The target is an antibiotic biosynthesis monooxygenase family protein from Streptosporangiales.

Target sequence: MIAVTRFTVPAEEAESFTGQARSVLTALETMPGHDGGRLARAMDDQDLWLMITEWEGAGFYRRALSNFEVRMAILPLMTYMINEPGAYEPV

Starting binder sequence: SREITDEEIEELKRLVREHLGLPETPKHILGAIIIATKSKDPEVRRRAREGLAAFLEALKRKIAAQ

Predicted complex (target, then binder):
Amino acid sequence: MIAVTRFTVPAEEAESFTGQARSVLTALETMPGHDGGRLARAMDDQDLWLMITEWEGAGFYRRALSNFEVRMAILPLMTYMINEPGAYEPV
Amino acid sequence: SREITDEEIEELKRLVREHLGLPETPKHILGAIIIATKSKDPEVRRRAREGLAAFLEALKRKIAAQ
């Protein structure tokens, strides 16, 4: 299972955002079923960022999002998130 | 770090509904509100209220910049 979240981040906030986004990846790494995670910046739009995480299944991802430490790590990112579907099943 | 007040929680719910759109984003925020109001662990409740205060301030700054 693949989770993709995109963010719009003003250039002057990128350093703070990177630290906050890496804290989310660190929190998710401790969760059952976690299989990887990456943070990336779009090459064609310097305000556009992507977080991609991999999970053994959708249930693992859903339970990870319910974890208190994960929720607290995600809160600072919520104003940057692009509100779109983020859960994908590999084909 | 300050804790979000009950009045500010109601304000946050309105702002989220008005400015952040679709249900997936509200789920994360509503989950934190449930912890901040319903958790029986005082430290967990405190940490959730502190995180929500910081988020409310960030959301208000984003709205003011539009």

All the structures and binding outcomes here are computational predictions, and none was measured in an experiment.

## Variant 1: serine in the loop

Changing L to S at position 22, in a binder loop, was predicted to strengthen binding. Leucine had rested against the target's N83 and made a backbone hydrogen bond to it. Serine kept the contact without the hydrogen bond, which does not explain the gain. This variant became the running best.

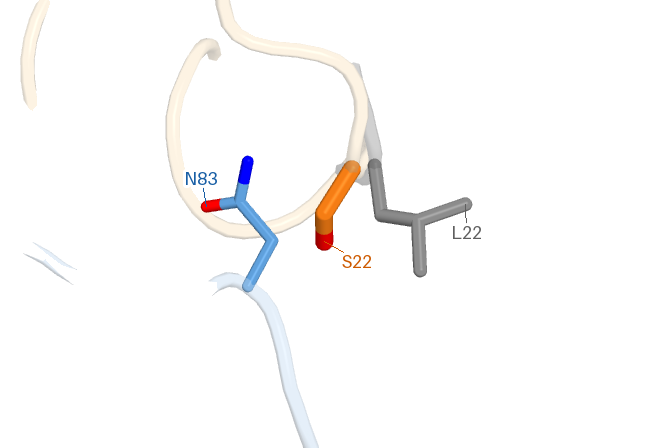
L to S at position 22 beside the target's N83, with the old side chain in gray, the new one in orange and target residues in blue. These views use one predicted model apiece and draw its polar contacts as dashes; the text goes by what most predictions agree on, which may be fewer bonds.

## Variant 2: isoleucine in helix 3

The edit V to I at position 44 left the ranking about level. Both side chains met the target's F68, so the extra carbon apparently added little. Elsewhere, the binder's T25 lost contact with the target's M78. The edit was not kept.

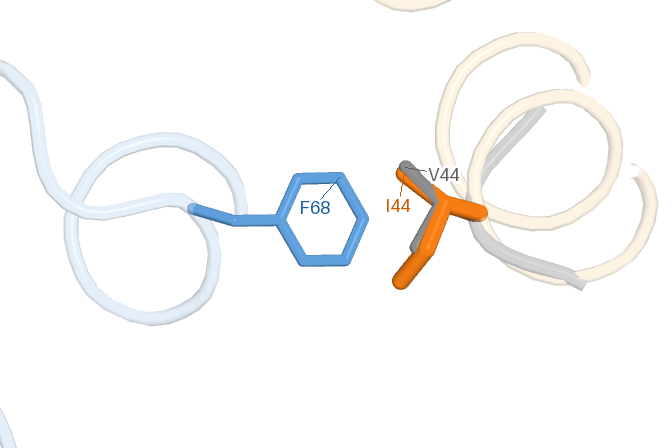
V to I at position 44, with the target's F68.

## Variant 3: arginine at 58

With A to R at position 58, in helix 3, the variant ranked lower than the running best. Alanine had only grazed the target's T79, while arginine lay against both T79 and Y80. The added contact may not have repaid the cost of confining a long, charged side chain.

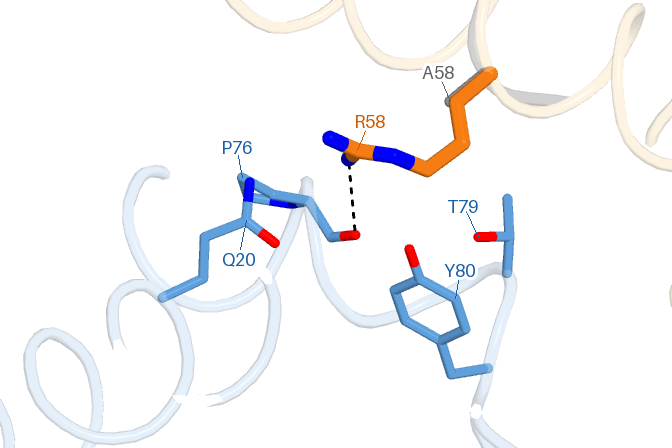
A to R at position 58, with the target's Q20, P76, T79 and Y80.

## Variant 4: tyrosine in helix 2

The predicted effect of H to Y at position 28 was negative. Histidine had sat against the target's I74 and M78, and tyrosine reached L65 as well. An aromatic ring seems a natural partner for these nonpolar residues, but the larger one may have hindered the helix from settling.

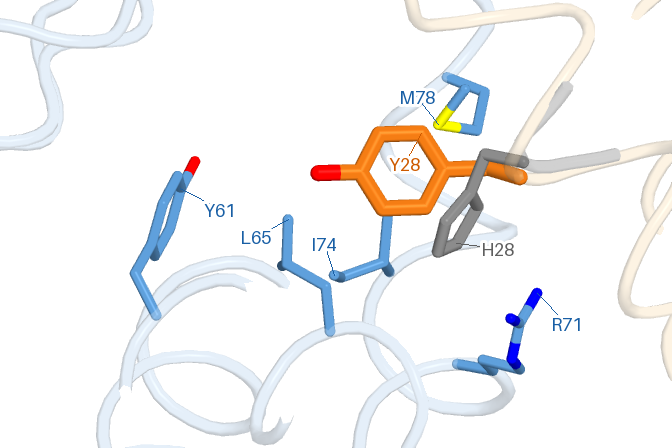
H to Y at position 28, with the target's Y61, L65, R71, I74 and M78.

## Variant 5: lysine at 47

The modelled interaction got weaker with R to K at position 47, in helix 3. Arginine had leaned on the target's F68 and formed a salt bridge with E69. Lysine kept the charge and the F68 contact but lost the bridge, suggesting that arginine's reach and broad, flat tip mattered.

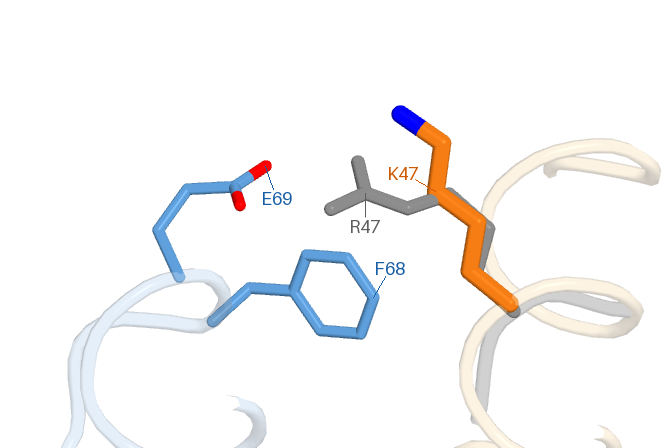
R to K at position 47, with the target's F68 and E69.

## Variant 6: valine in the loop

Swapping L to V at position 20 was predicted to destabilize the complex. Leucine had brushed the target's M78 and N83, whereas the shorter valine had no lasting contact. Even that light touch may have helped, or branching next to the backbone may have suited the loop poorly.

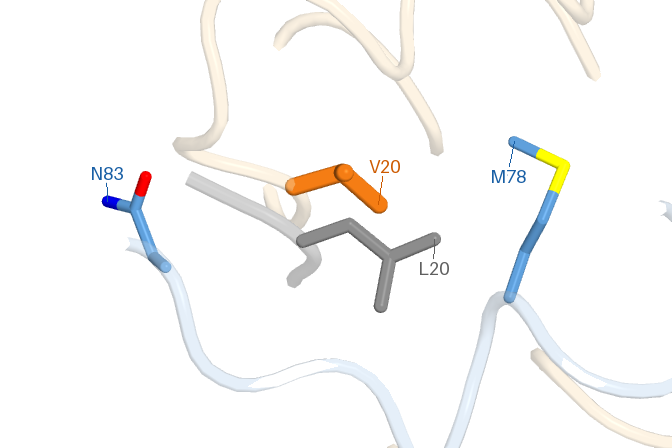
L to V at position 20, with the target's M78 and N83.

## Variant 7: serine at 58

The variant carrying A to S at position 58 ranked lower. Serine skimmed the target's T79 just as alanine had, so the contacts offer no explanation. Alanine's greater tendency to form a helix is one possible reason.

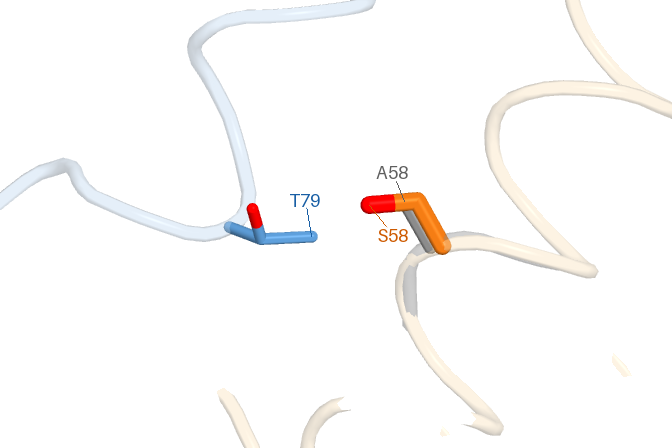
A to S at position 58, with the target's T79.

## Variant 8: valine in helix 2

Going from I to V at position 29 had a roughly neutral predicted effect. The smaller side chain still met the target's M78, and the binder's G21 gained a backbone hydrogen bond to the target's N83. With no net advantage, the running best kept isoleucine.

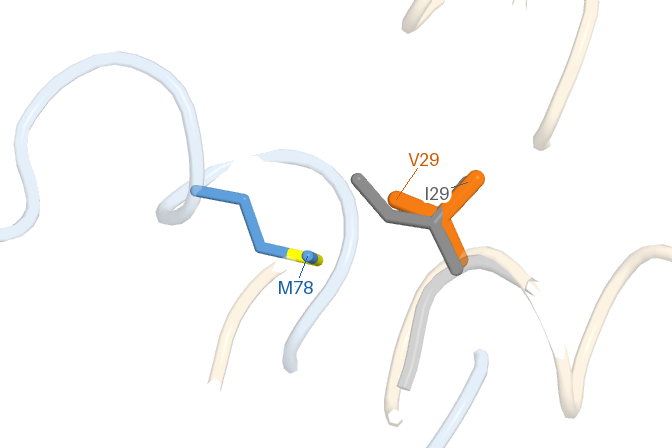
I to V at position 29, with the target's M78.

## Variant 9: tryptophan in helix 3

The edit F to W at position 55 was predicted to weaken binding sharply. Phenylalanine had nestled against the target's L75, M78 and T79. With tryptophan, the binder could not be placed reliably on the target, perhaps because the double ring was too large for that patch.

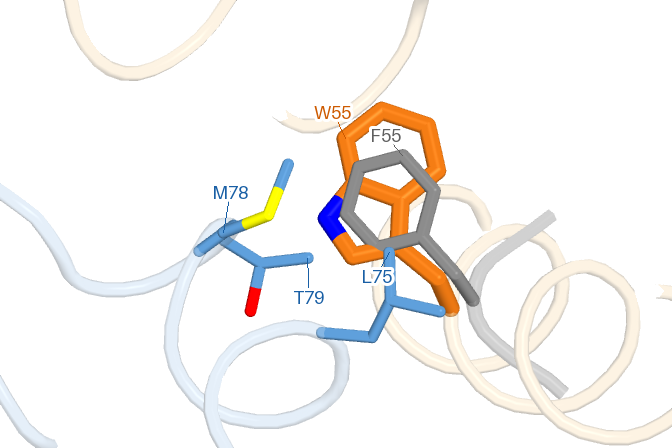
F to W at position 55, with the target's L75, M78 and T79.

## Variant 10: threonine at 44

With V to T at position 44, the modelled interaction was essentially unchanged. Threonine has nearly the shape of valine and still touched the target's F68. Like isoleucine, it was tolerated without benefit, so valine stayed.

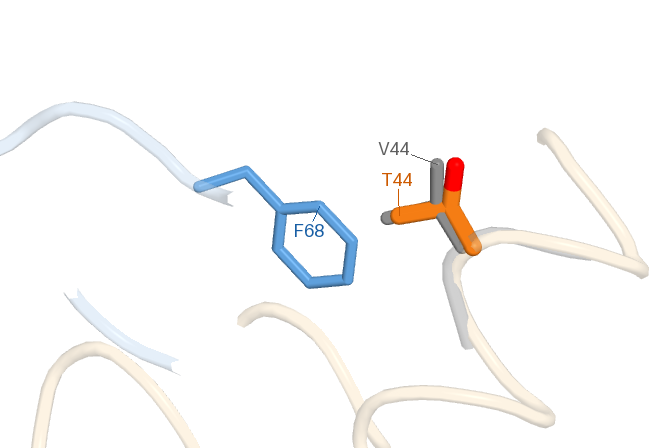
V to T at position 44, with the target's F68.

## Variant 11: asparagine at 48

Changing A to N at position 48, in helix 3, sent the variant far down the ranking. Alanine's methyl group had rested on the target's M72, while the asparagine variant had no dependable bound arrangement. A larger side chain may not have fitted where the helix approached the target.

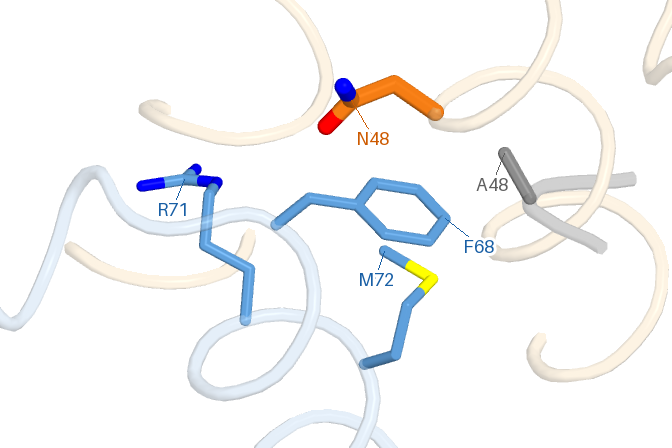
A to N at position 48, with the target's F68, R71 and M72.

## Variant 12: tryptophan in helix 2

The edit H to W at position 28 was predicted to destabilize the complex. Tryptophan kept histidine's contacts with the target's I74 and M78 and added R71, but the binder's A48 came away from the target's M72. As with tyrosine, a bigger ring touched more and ranked lower, possibly by disturbing the overall fit.

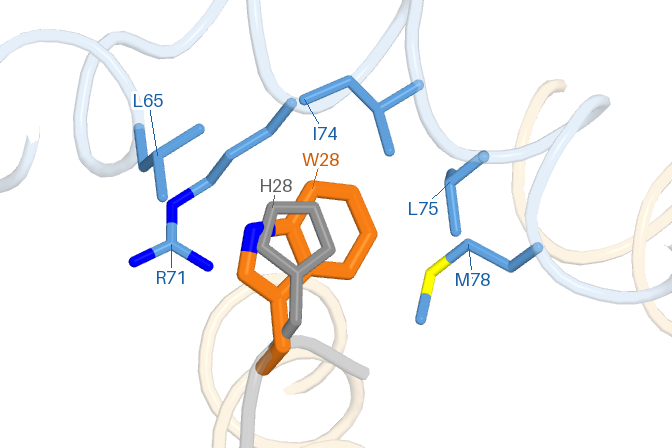
H to W at position 28, with the target's L65, R71, I74, L75 and M78.

## Variant 13: asparagine at 47

The predicted effect of R to N at position 47 was strongly negative. Arginine had engaged the target's F68 and E69, and without it the binder's placement was uncertain. Short, neutral asparagine cannot form a salt bridge and offers little surface to an aromatic ring, which may be why it fared worse than lysine.

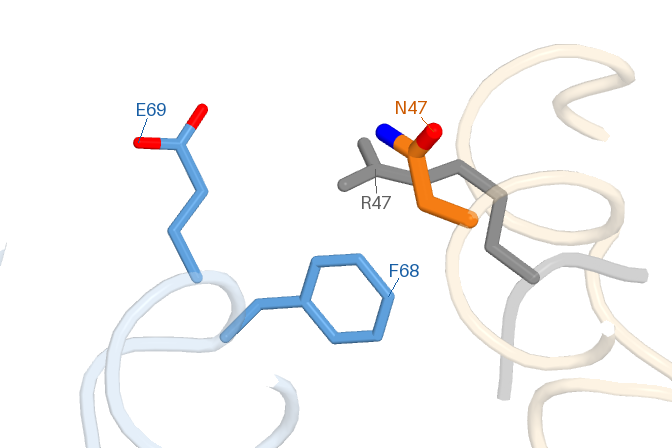
R to N at position 47, with the target's F68 and E69.

## Variant 14: valine at 48

The modelled interaction got much weaker with A to V at position 48. Valine retained alanine's contact with the target's M72 and also reached F68. Since a nonpolar replacement suffered as the polar asparagine had, size looked like the more likely problem.

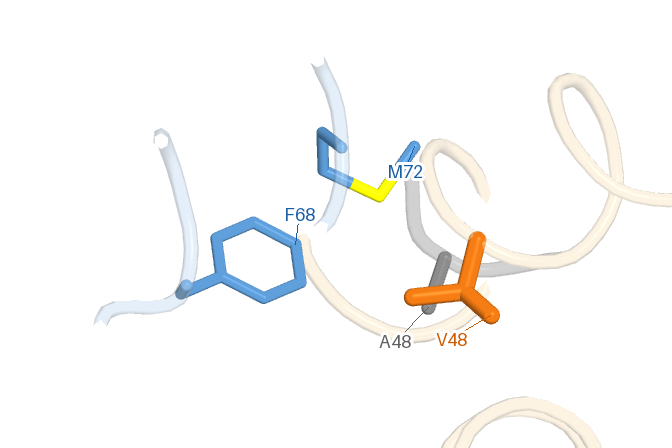
A to V at position 48, with the target's F68 and M72.

## Variant 15: threonine in the loop

Swapping L to T at position 20 gave a lower-ranking variant. Leucine's light contacts with the target's M78 and N83 vanished, and the binder's T25 and L59 lost hold of the target's M78 and T79, respectively. Threonine and valine are both short and branched near the backbone, so leucine's longer shape probably suited this loop better.

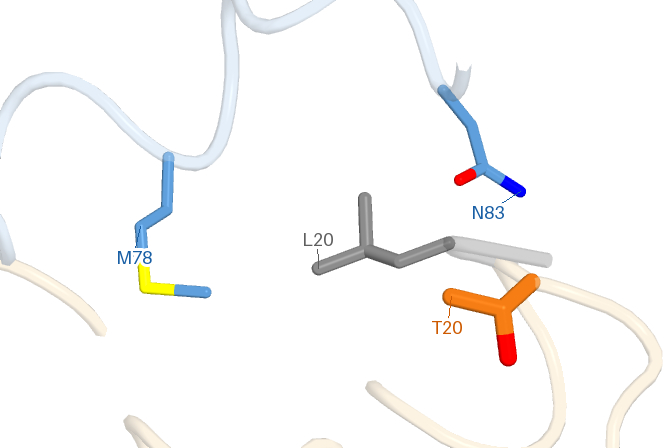
L to T at position 20, with the target's M78 and N83.

## Variant 16: tyrosine at 58

The edit A to Y at position 58 was predicted to destabilize the complex severely. Tyrosine pressed on the target's T79, which alanine had hardly reached. However, the binder's L52 left the target's L75, its L59 left T79, and its K62 lost a hydrogen bond to the T79 backbone. The ring seemed to gain its own contact at its neighbors' expense.

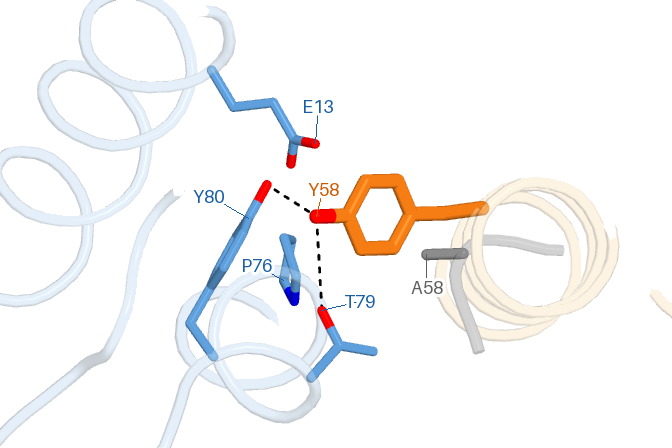
A to Y at position 58, with the target's E13, P76, T79 and Y80.

## Variant 17: lysine at 48

With A to K at position 48, predicted binding weakened greatly. Alanine had fitted against the target's M72, but the lysine variant yielded no trustworthy model of the complex. Polar, nonpolar and charged replacements had now all ranked far lower, pointing to a lack of room.

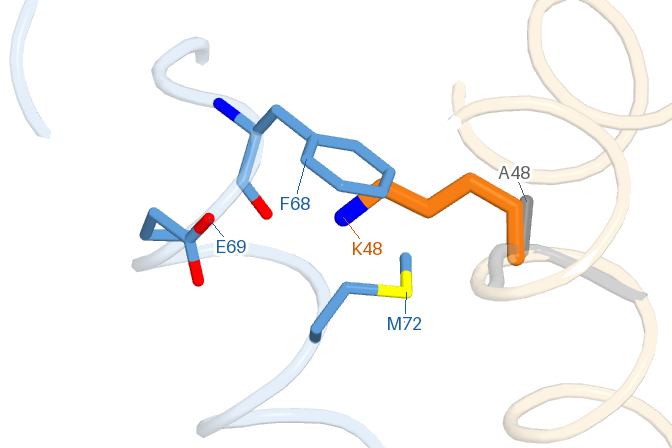
A to K at position 48, with the variant laid onto the earlier design's pose beside the target's F68, E69 and M72.

## Variant 18: aspartate in helix 2

Changing G to D at position 31 was predicted to strengthen binding greatly. Glycine had only just reached the target's R71, and aspartate made no persistent target contact, so a direct salt bridge does not account for the gain.

The surrounding contacts shifted instead. The binder's P26 met the target's M81, and its I29 met R71 and I74. Meanwhile, the binder's T25 and H28 left the target's M78, and its I35 left F68. Replacing a flexible glycine may have steadied helix 2 or favored a different seating. This variant became the running best.

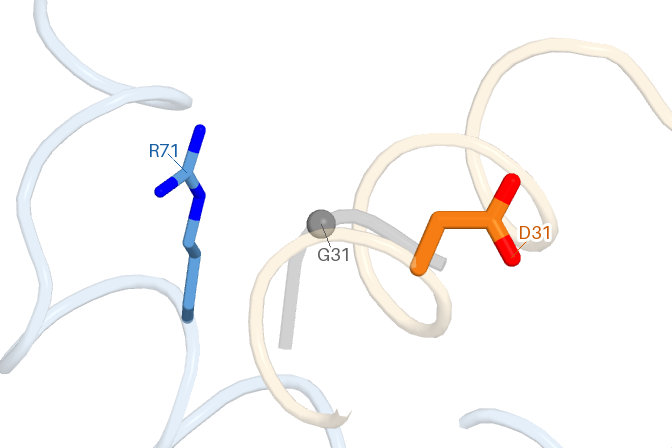
G to D at position 31, with the target's R71.

## Variant 19: leucine in the loop

The edit S to L at position 22, which restored the starting residue, ranked higher and was kept. Serine had by now only a faint contact with the target's N83, whereas leucine settled against nonpolar M78. The binder's I29, L30 and A48 gained contacts with the target's L65, M78 and F68, respectively, while its A36 left F68.

Serine had been favored here before D31 arrived. The reseated binder probably offered leucine a hydrophobic partner, which shows why an early choice can be worth retesting.

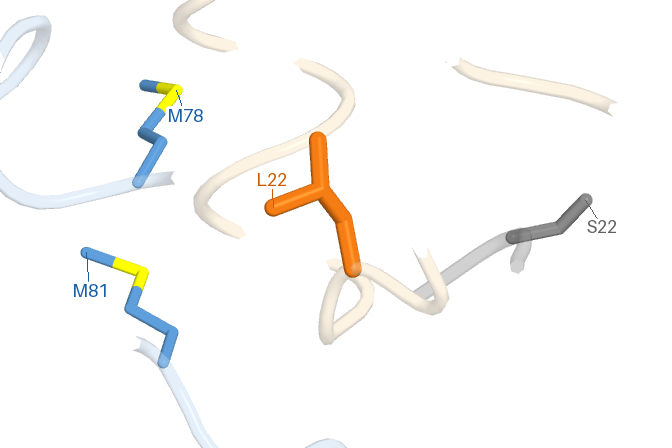
S to L at position 22, with the old binder laid onto the new pose beside the target's M78 and M81.

## The overall best

That variant was the best overall, ranking far higher than the start with a confidently predicted interface. Because position 22 had reverted, its only net edit was G to D at position 31.

Final binder sequence: SREITDEEIEELKRLVREHLGLPETPKHILDAIIIATKSKDPEVRRRAREGLAAFLEALKRKIAAQ

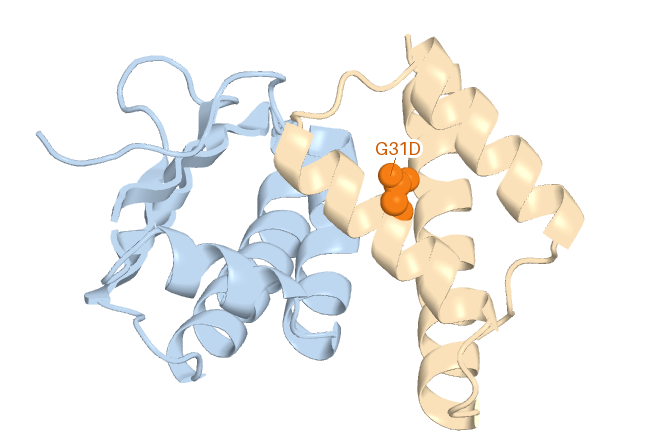
The whole final complex, with the target in pale blue, the binder in pale orange and the side chain that differs from the start as orange spheres.

## What this target wants

The predictions favor a largely nonpolar binder surface covering the target's helical stretch from L65 to T79 and the loop beyond. In the final model, the target's M78 was surrounded by the binder's L22, P26, I29, L30 and F55. The binder's I33, L52 and F55 covered the target's L75, and its V44, R47 and A48 met F68. Polar anchors ran from the binder's R47 to the target's E69, and from its K62 to the T79 backbone.

On the binder, the predictions favor aspartate at 31, apparently for an indirect effect, and leucine at 22 alongside it. In variants made before D31, they favored arginine at 47, phenylalanine at 55, leucine at 20 and alanine at 48 and 58. Position 44 tolerated isoleucine or threonine, and 29 tolerated valine.

They argue against extra bulk at 48, larger rings at 28 and 55, short branched side chains at 20, replacing alanine at 58, and giving up the salt bridge at 47. A side chain that touched more of this target often ranked lower, so each edit is best judged by how the whole binder sits afterward.